# Editing a minibinder against L-2-amino-thiazoline-4-carboxylic acid hydrolase

The target is L-2-amino-thiazoline-4-carboxylic acid hydrolase from an unclassified Lachnospiraceae bacterium, and the sequence used may be one domain of it.

Target sequence: MRYGFMGVAMPLVMDKAVYAFLKDYGIEVTAGLKKKIRKEYKEIVGRTQALGKGNSLTKILYIGCYLITFHKAAPDIIDEKCFEGLVRFLCDEMVRRQKEDESAFSEKNIRTREEAAGKSQTSSYEMDWKSTFRRIDKDNYEFTYTKCGLCELGKRENCFHLIKYLCMTDFISFDKGGAKLVRNHTLANGDDYCDFHVSRKKK

The site is mostly helical. It includes the target's largely hydrophobic stretch from F5 to M14, the basic residues K34, K35, R38 and K42, and the region from L90 to K99.

Starting binder, 79 residues: GKVDKEELKKFVKENLKATIKAMKNMFGDDDDDDYDFVKEMSGDGFLKKLDDVLKEDDEDYIEESVLEDLEEEVEEAKK

In silico complex, binder last:
């Protein structure tokens, strides 16, 4: 992917929270460490294949590149345990900051998911998600990934064991969007698919 | 291509409201999602964060694609 405005936007939005966590975890955050992390991030973005123009999952791939960078740049001090702690902290920030709404069941968002699933069947982009979508009724839908761009990123960057932690954010996103997510399988845990069972919350 | 980081900062300062709107469109344009992940930043606070981010590598230049993408997104946000 080109290092474009999305490339700059990740550290602009996330650096304050991430470096605050690393300091609280007990890591000495020096200018040298920050410089090394920024260099690694630019290189990872440069190695990552694009998803094609207008693919809304491109931001997820930049988030993945950004987060795995911290481990990749300093694996001895920002190890797997530290990375899990970082993602859990960011999940806690999402819970604190995100406004609750009904977006998981808005007609626009459901149509967007259904359309994305259809488009994914003919995608030639190696980093693209591949999904199927099924609306069960007005209060329930399901979708299944058989390819995940974050899992592919993890494989290519030798960080696949970190990707399962990124999957935790899905539960928060759906919860804040007025839904209950049930998911029994993930590609990141070595399963053949990710199964998303989404139910509208009772008020 | 490269572009001077000072030129990028100048563009953002001159188009601050449209830049913030462009970032909202990139990250938070869901109908029911009123979270603006940049809404906690004042105009001066945003410019300071941008300067800090751009200084990280000790270089005066950045990929020209950063400014090109931003110019396109700002132009779209003004519509």
């Amino acid at each position: 992917m080109r290092y474009g405005f999305m490339g700059v936007a990740m550290p602009l939005v996330m650096d304050k929270a991430v470096y605050a966590f690393l300091k609280d975890y007990g890591i000495e955050v020096t200018a040298g460490l920050k410089k090394k992390i920024r260099k690694e991030y630019k290189e990872i973005v440069g190695r990552t294949q694009a998803l094609g123009k207008g693919n809304s999952l491109t931001k997820i791939l930049y988030i993945g590149c950004y987060l795995i960078t911290f481990h990749k740049a300093a694996p001895d001090i920002i190890d797997e345990k530290c990375f899990e702690g970082l993602v859990r902290f960011l999940c806690d920030e999402m819970v604190r900051r995100q406004k609750e709404d009904e977006s998981a069941f808005s007609e626009k968002n459901i149509r967007t998911r259904e359309e994305a699933a259809g488009k994914s069947q003919t995608s030639s982009y190696e980093m693209d998600w591949k999904s199927t979508f099924r609306r069960i009724d007005k209060d329930n839908y399901e979708f299944t990934y058989t390819k995940c761009g974050l899992c592919e990123l993890g494989k290519r960057e030798n960080c696949f064991h970190l990707i399962k932690y990124l999957c935790m954010t899905d539960f928060i996103s759906f919860d804040k969007g007025g839904a209950k997510l049930v998911r029994n399988h993930t590609l990141a845990n070595g399963d053949d698919y990710c199964d998303f069972h989404v139910s509208r919350k009772k008020k | 291509g490269k572009v001077d980081k000072e030129e990028l900062k100048k563009f953002v300062k001159e188009n601050l409201k449209a830049t913030i709107k462009a970032m909202k469109n990139m990250f938070g344009d869901d109908d029911d999602d009123d979270y603006d992940f940049v809404k906690e930043m004042s105009g001066d606070g945003f410019l300071k964060k941008l300067d800090d981010v751009l200084k990280e590598d000790d270089e005066d230049y950045i990929e020209e694609s950063v400014l090109e993408d931003l110019e396109e997104e700002v132009e779209e946000a003004k519509k």

All structures and binding outcomes here are computed, not measured. Each candidate is made from, and compared with, the best design so far, called the reference. Edited positions always belong to the binder.

## Candidate 1: D to L at position 31, F to L at 46, L to F at 50, D to N at 69

Applied to the starting binder, these edits are predicted to be highly detrimental to binding. No reliable pose emerges. In the reference, binder F46 rests on target L12, while binder D69 forms a salt bridge with target R2 and a hydrogen bond to the F5 backbone. Neutral asparagine cannot keep that bridge, though any of the edits could contribute.

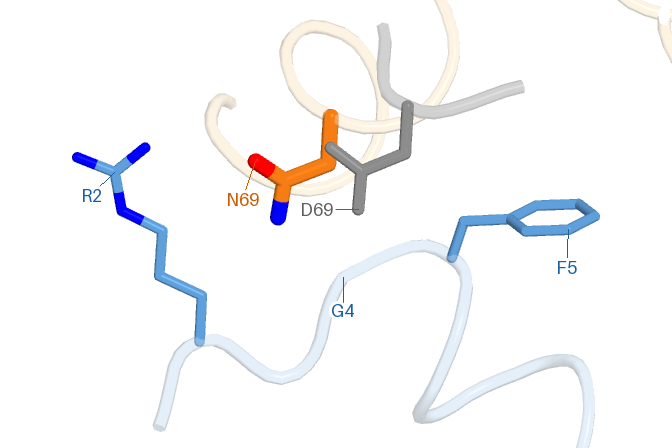
D to N at position 69 near target R2, G4 and F5, with the old side chain gray, the new one orange and target residues blue. Each close-up shows one of several predicted models, with close polar atoms joined by dashes; the text goes by what most predictions agree on, which may be fewer bonds.

## Candidate 2: E to L at position 56, S to A at 65

Once this pair is introduced, the predicted binding becomes much weaker. The binder cannot be placed with confidence. Leucine gives up the salt bridge from binder E56 to target R38, and alanine lacks the hydroxyl with which binder S65 can bond to the target Y3 backbone. Either loss might matter.

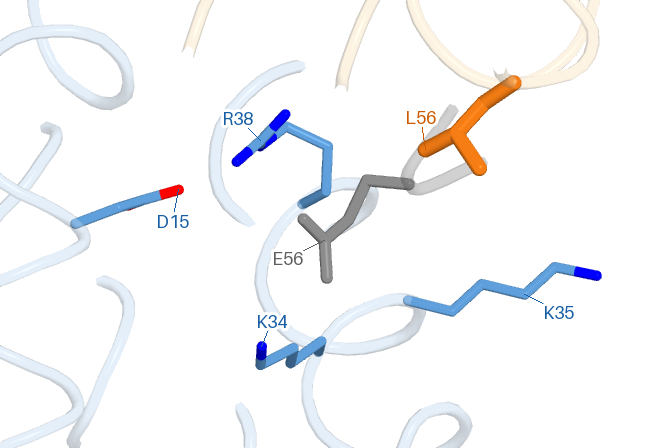
E to L at position 56, overlaid on the earlier pose beside target D15, K34, K35 and R38.

## Candidate 3: D to F at position 33, E to L at 56

With these edits, predicted binding improves. Binder position 33, previously without a stable contact, now packs against target V13. Binder L56 still lies along target K34 and R38 but brings no negative charge near D15, and binder D57 picks up the bridge to R38. Since leucine is tolerated here, the serine edit becomes the likelier problem in candidate 2. Both edits enter the reference.

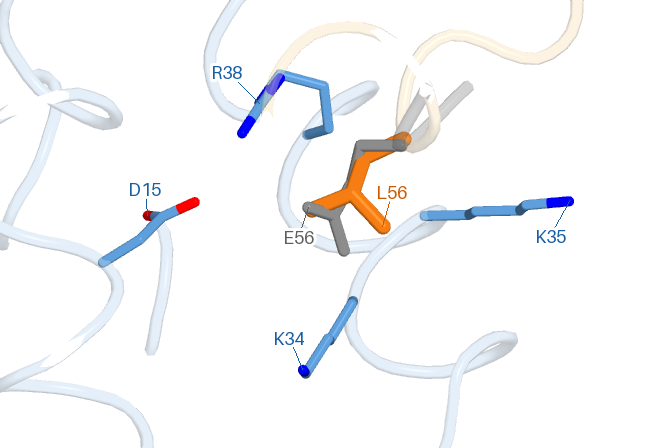
E to L at position 56 among target D15, K34, K35 and R38.

## Candidate 4: M to L at position 26, D to L at 57

This variant is predicted to be affinity-lowering. Binder L26 covers target F5 and M6 as methionine did. Binder L57 touches target R38 but forfeits the aspartate's salt bridges to R38 and K42, the more plausible cost on such a basic surface.

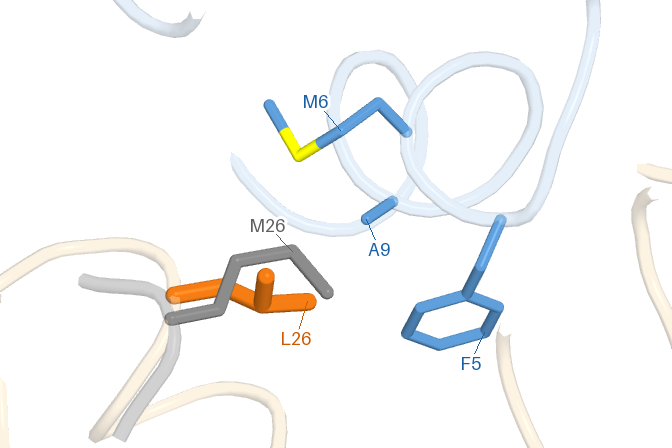
M to L at position 26 beside target F5, M6 and A9.

## Candidate 5: D to Q at position 36, L to Y at 50, L to I at 56, E to K at 63

In this variant, the modelled interaction is greatly weakened. No dependable pose is found. Lysine replaces binder E63, which paired with target K42, and may turn attraction into repulsion. Tyrosine could also crowd the spot where binder L50 met target L12.

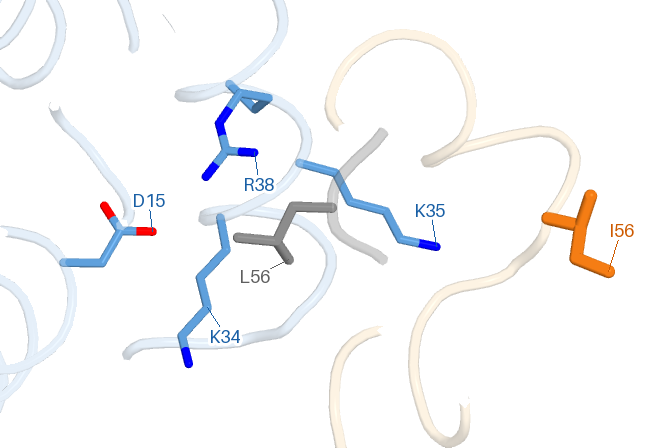
L to I at position 56, overlaid on the earlier pose near target D15, K34, K35 and R38.

## Candidate 6: D to E at positions 31 and 36

Applied to the reference, these edits are predicted to be roughly neutral for binding. Both keep the negative charge. Binder E31 has no stable contact, and binder E36 only grazes target R97 and K99, while binder E40 regains a bridge to R97. The reference is unchanged.

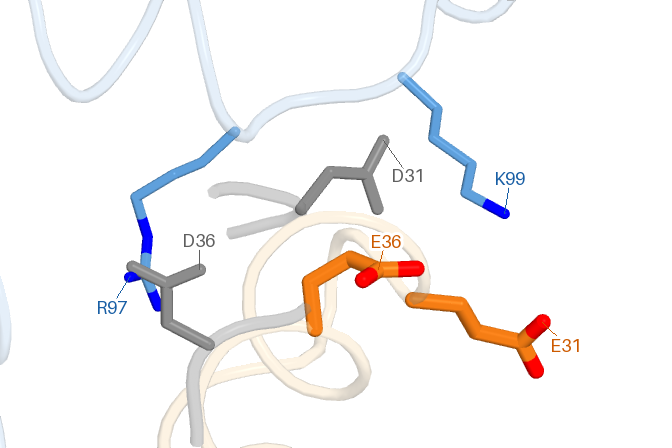
D to E at positions 31 and 36 near target R97 and K99, with the old binder overlaid on the new pose.

## Candidate 7: D to L at position 34, K to R at 49

Once these edits are introduced, the design is predicted to bind more tightly. Binder D34 had no lasting contact, whereas leucine settles against target M10, M14 and I63, a good chemical match. Binder R49 keeps the packing on target L12 and adds a hydrogen bond to its backbone, despite the like charge of K16 nearby. Binder D32 also gains a bridge to target K59. The pair shares the credit and is carried forward.

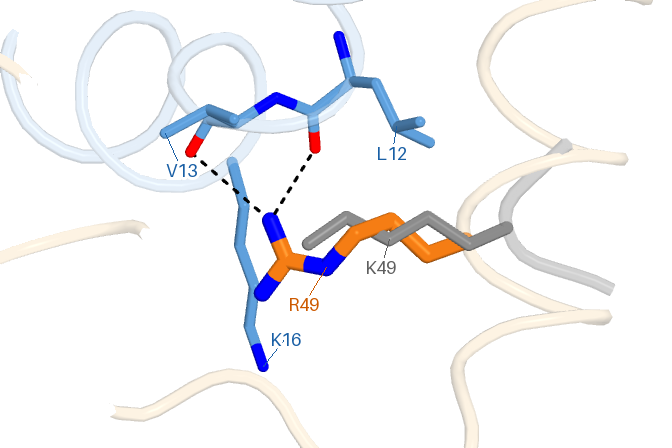
K to R at position 49 beside target L12, V13 and K16.

## Candidate 8: M to G at position 26, R to E at 49

Here predicted binding worsens. Glycine removes the binder's methionine from target F5 and M6 and may loosen its helix. Binder E49 might seem a natural partner for target K16, yet it hardly reaches that residue and loses the hydrogen bond to L12.

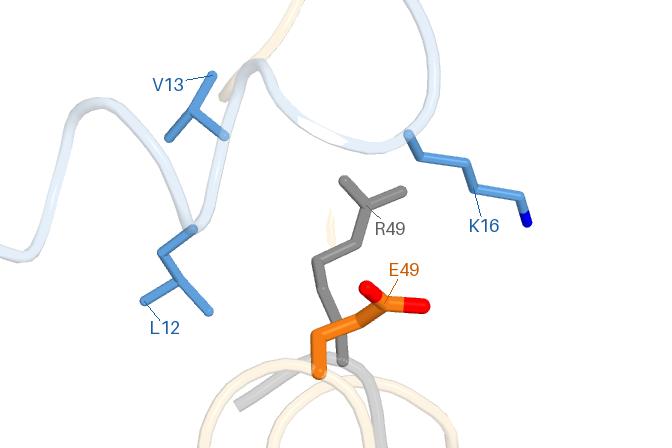
R to E at position 49 near target L12, V13 and K16.

## Candidate 9: F to L at position 33, E to S at 63

This variant is classed as affinity-lowering in the prediction. In the current reference, binder F33 reaches target M14, I63, L90, M94 and T169, whereas the smaller leucine meets L90, E93 and M94. Binder S63 loses the bridge to target K42 and only brushes Y3. Both changes plausibly thin the interface.

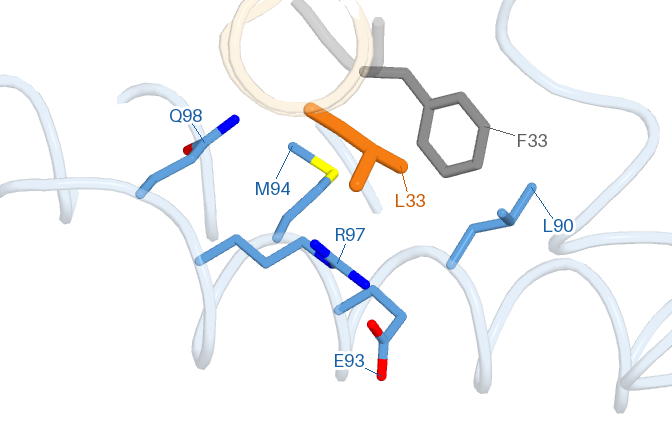
F to L at position 33 among target L90, E93, M94, R97 and Q98, with the old binder overlaid on the new pose.

## Candidate 10: F to R at position 27, D to G at 31, L to M at 56, L to I at 70

In this variant, the computed interaction is severely weakened. The binder shifts, and its R27 abandons the phenylalanine's contacts with target A9, M10 and K59, a patch that probably suits a cation poorly. Binder M56 loses target K34 and R38, while binder position 70 moves from target F5 to V8.

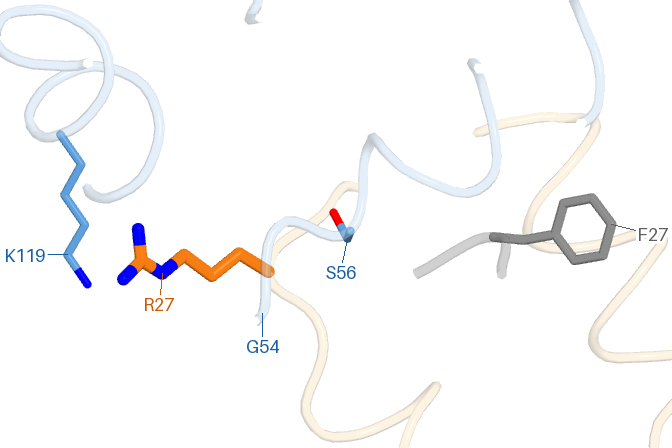
F to R at position 27 near target G54, S56 and K119, with the old binder overlaid on the new pose.

## Candidate 11: D to N at position 31, D to L at 36, F to L at 37, L to V at 56

Applied together, these edits are predicted to benefit binding. Binder N31 hydrogen-bonds with target Q98 and K99, where aspartate was almost out of contact. Binder L36 gives up a bridge to target K176 but packs on R97 and Q98, whose side chains offer nonpolar stems. Binder L37 lies against target V13, M14 and R97, and binder V56 retains K34 and R38. No single contribution is isolated, and all four edits join the reference.

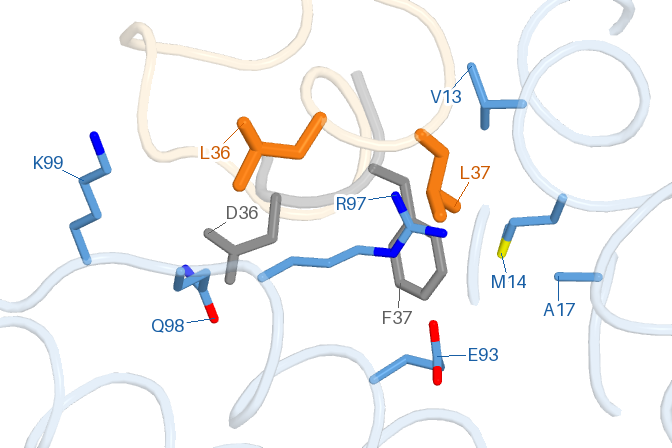
F to L at position 37 and D to L at position 36, with target V13, M14, R97 and Q98.

## Candidate 12: N to L at position 31, D to H at 69

Once this pair is introduced, the design is expected to bind far more weakly. Binder L31 loses the hydrogen bonds to target Q98 and K99. Binder H69 touches target F5 and M6 but lacks the R2 bridge and the bond to the F5 backbone. The pose shifts, perhaps because two separate polar anchors disappear together.

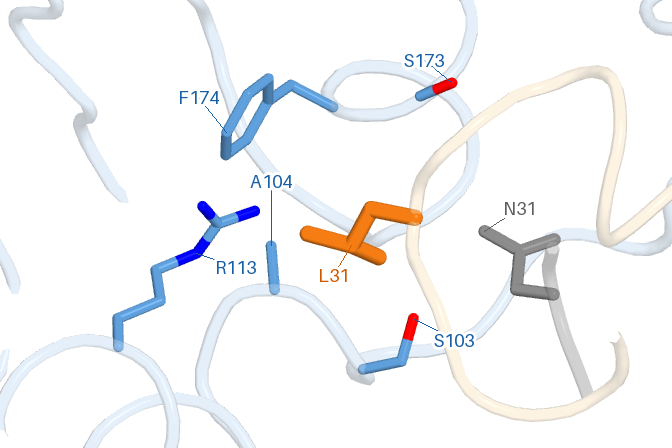
N to L at position 31 near target S103 and S173, with the old binder overlaid on the new pose.

## Candidate 13: D to E at position 52, S to A at 65

For these edits, predicted binding falls sharply. Binder position 52 has no steady contact with either side chain. Binder A65 loses the hydrogen bond to the target Y3 backbone, and binder E63 also leaves Y3. Together with candidate 2, this suggests an important role for the serine hydroxyl.

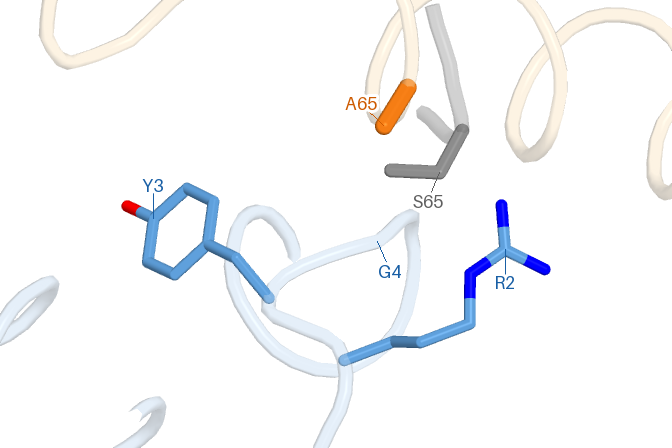
S to A at position 65 beside target R2, Y3 and G4.

## Candidate 14: L to A at position 36, F to E at 46

This variant is predicted to be strongly affinity-lowering. It yields no trustworthy pose. Alanine offers less surface where binder L36 covered target R97 and Q98. Glutamate puts a charge where binder F46 met target L12, and might also disturb the binder's own core.

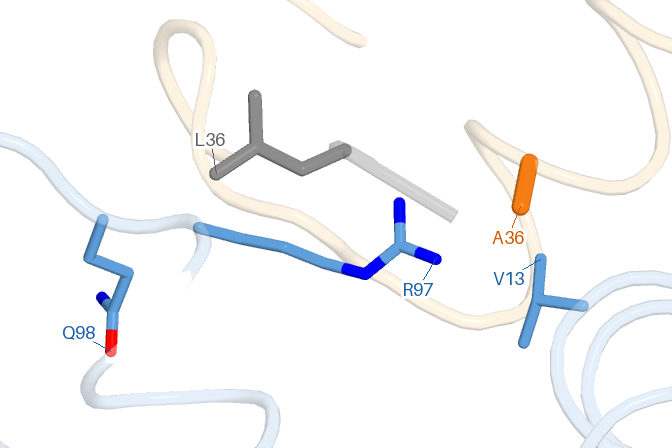
L to A at position 36, overlaid on the earlier pose near target V13, R97 and Q98.

## Candidate 15: N to D at position 31, F to D at 33, V to A at 38, V to Y at 53

In this variant, the modelled interaction is weakened. Binder Y53 adds a hydrogen bond to target Y3 and packing on V8. However, binder D31 loses its hydrogen bonds, binder D33 sheds the ring's packing on target E93, M94, R97 and Q98, and binder A38 no longer reaches target V13. These losses could mask any benefit from the tyrosine.

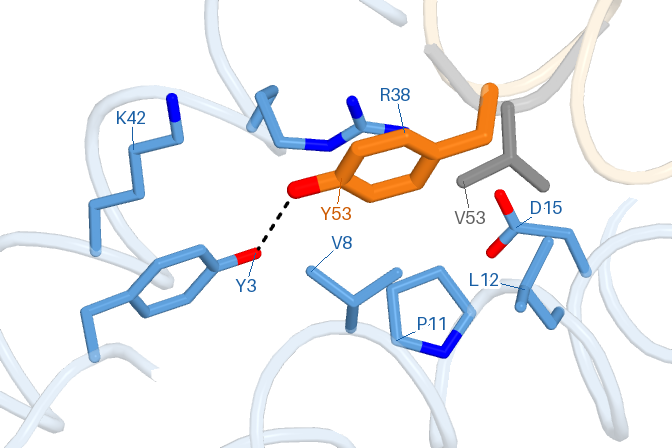
V to Y at position 53 among target Y3, V8, P11, L12 and R38.

## Candidate 16: F to W at position 27, F to Q at 33, R to G at 49, E to R at 63

Applied to the reference, this set is predicted to be very damaging to binding. The binder's placement is uncertain, so explanations rest on the old contacts. The edits alter both phenylalanine packing sites, remove the arginine that engaged target L12, and reverse the charge facing target K42.

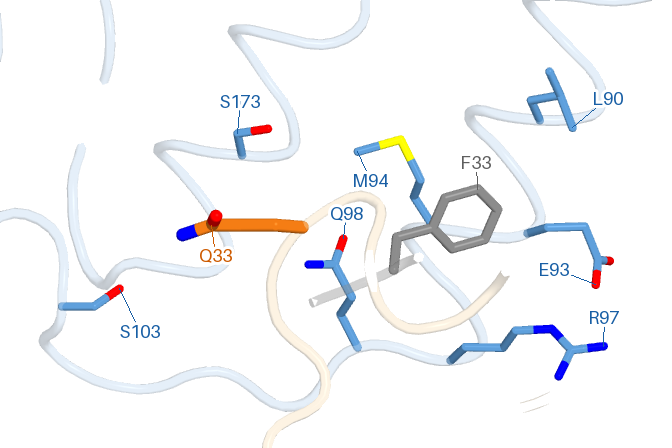
F to Q at position 33, overlaid on the earlier pose near target E93, M94, R97 and Q98.

## Candidate 17: M to L at position 26, D to Y at 32, L to V at 36, S to I at 65

Once these edits are introduced, predicted binding becomes far weaker. In a shifted pose, binder Y32 packs on target M14, E93, M94 and R97, but the aspartate's bridge to K59 is gone. Binder L26 loses target F5, binder V36 moves to target V13, and binder I65 lacks the hydrogen bond to target Y3. The new packing apparently cannot make up for these losses.

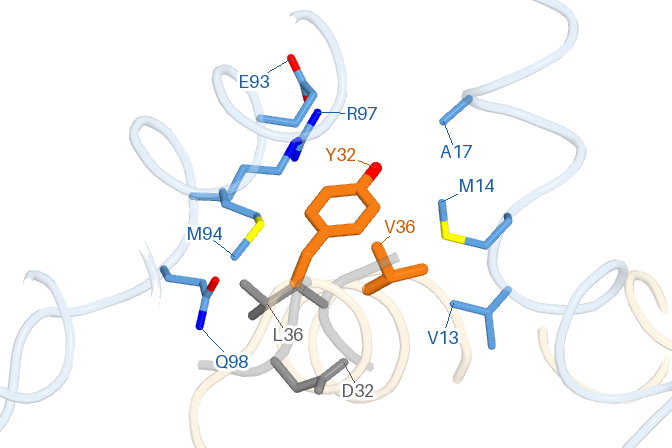
D to Y at position 32 and L to V at position 36 near target V13, M14, M94 and R97, with the old binder overlaid on the new pose.

## The overall best design

Candidate 11 is the best design, with a confidently modelled interface and far better predicted binding than the start. It accumulates the edits of candidates 3, 7 and 11, leaving the binder with N31, F33, L34, L36, L37, R49 and V56 as its new residues.

Final binder: GKVDKEELKKFVKENLKATIKAMKNMFGDDNDFLYLLVKEMSGDGFLKRLDDVLKVDDEDYIEESVLEDLEEEVEEAKK

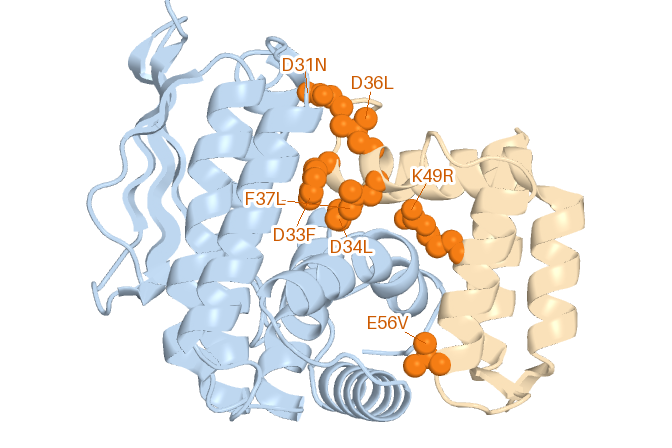
The final complex, with the target pale blue, the binder pale orange and side chains that differ from the start as orange spheres.

## What this target wants from a binder

The predictions favor broad hydrophobic coverage of the target's F5 to M14 stretch. Binder M23, M26, V66 and L70 surround target F5, while binder F46, L50 and V53 cover target L12. Binder F27, L34, L37 and V38 gather around target V13. An aromatic ring at binder position 33 and a leucine at 36 extend the packing to target R97 and Q98, and leucine or valine at 56 suits the stems of target K34 and R38.

They also favor specific polar partners around that surface. Binder S65 bonds to the target Y3 backbone, binder N31 to target Q98 and K99, and binder R49 to the target L12 backbone. Acidic side chains belong at binder positions 57 and 63 opposite target K42, at 68 and 69 opposite R2, and at 32 opposite K59.

The changes to avoid are removing the hydroxyl at binder position 65, removing or reversing the acids at 57, 63 and 69, and putting charged or very small residues into the hydrophobic contacts. Each of these accompanies weaker predicted binding, although always alongside other edits, so their individual effects remain inferences.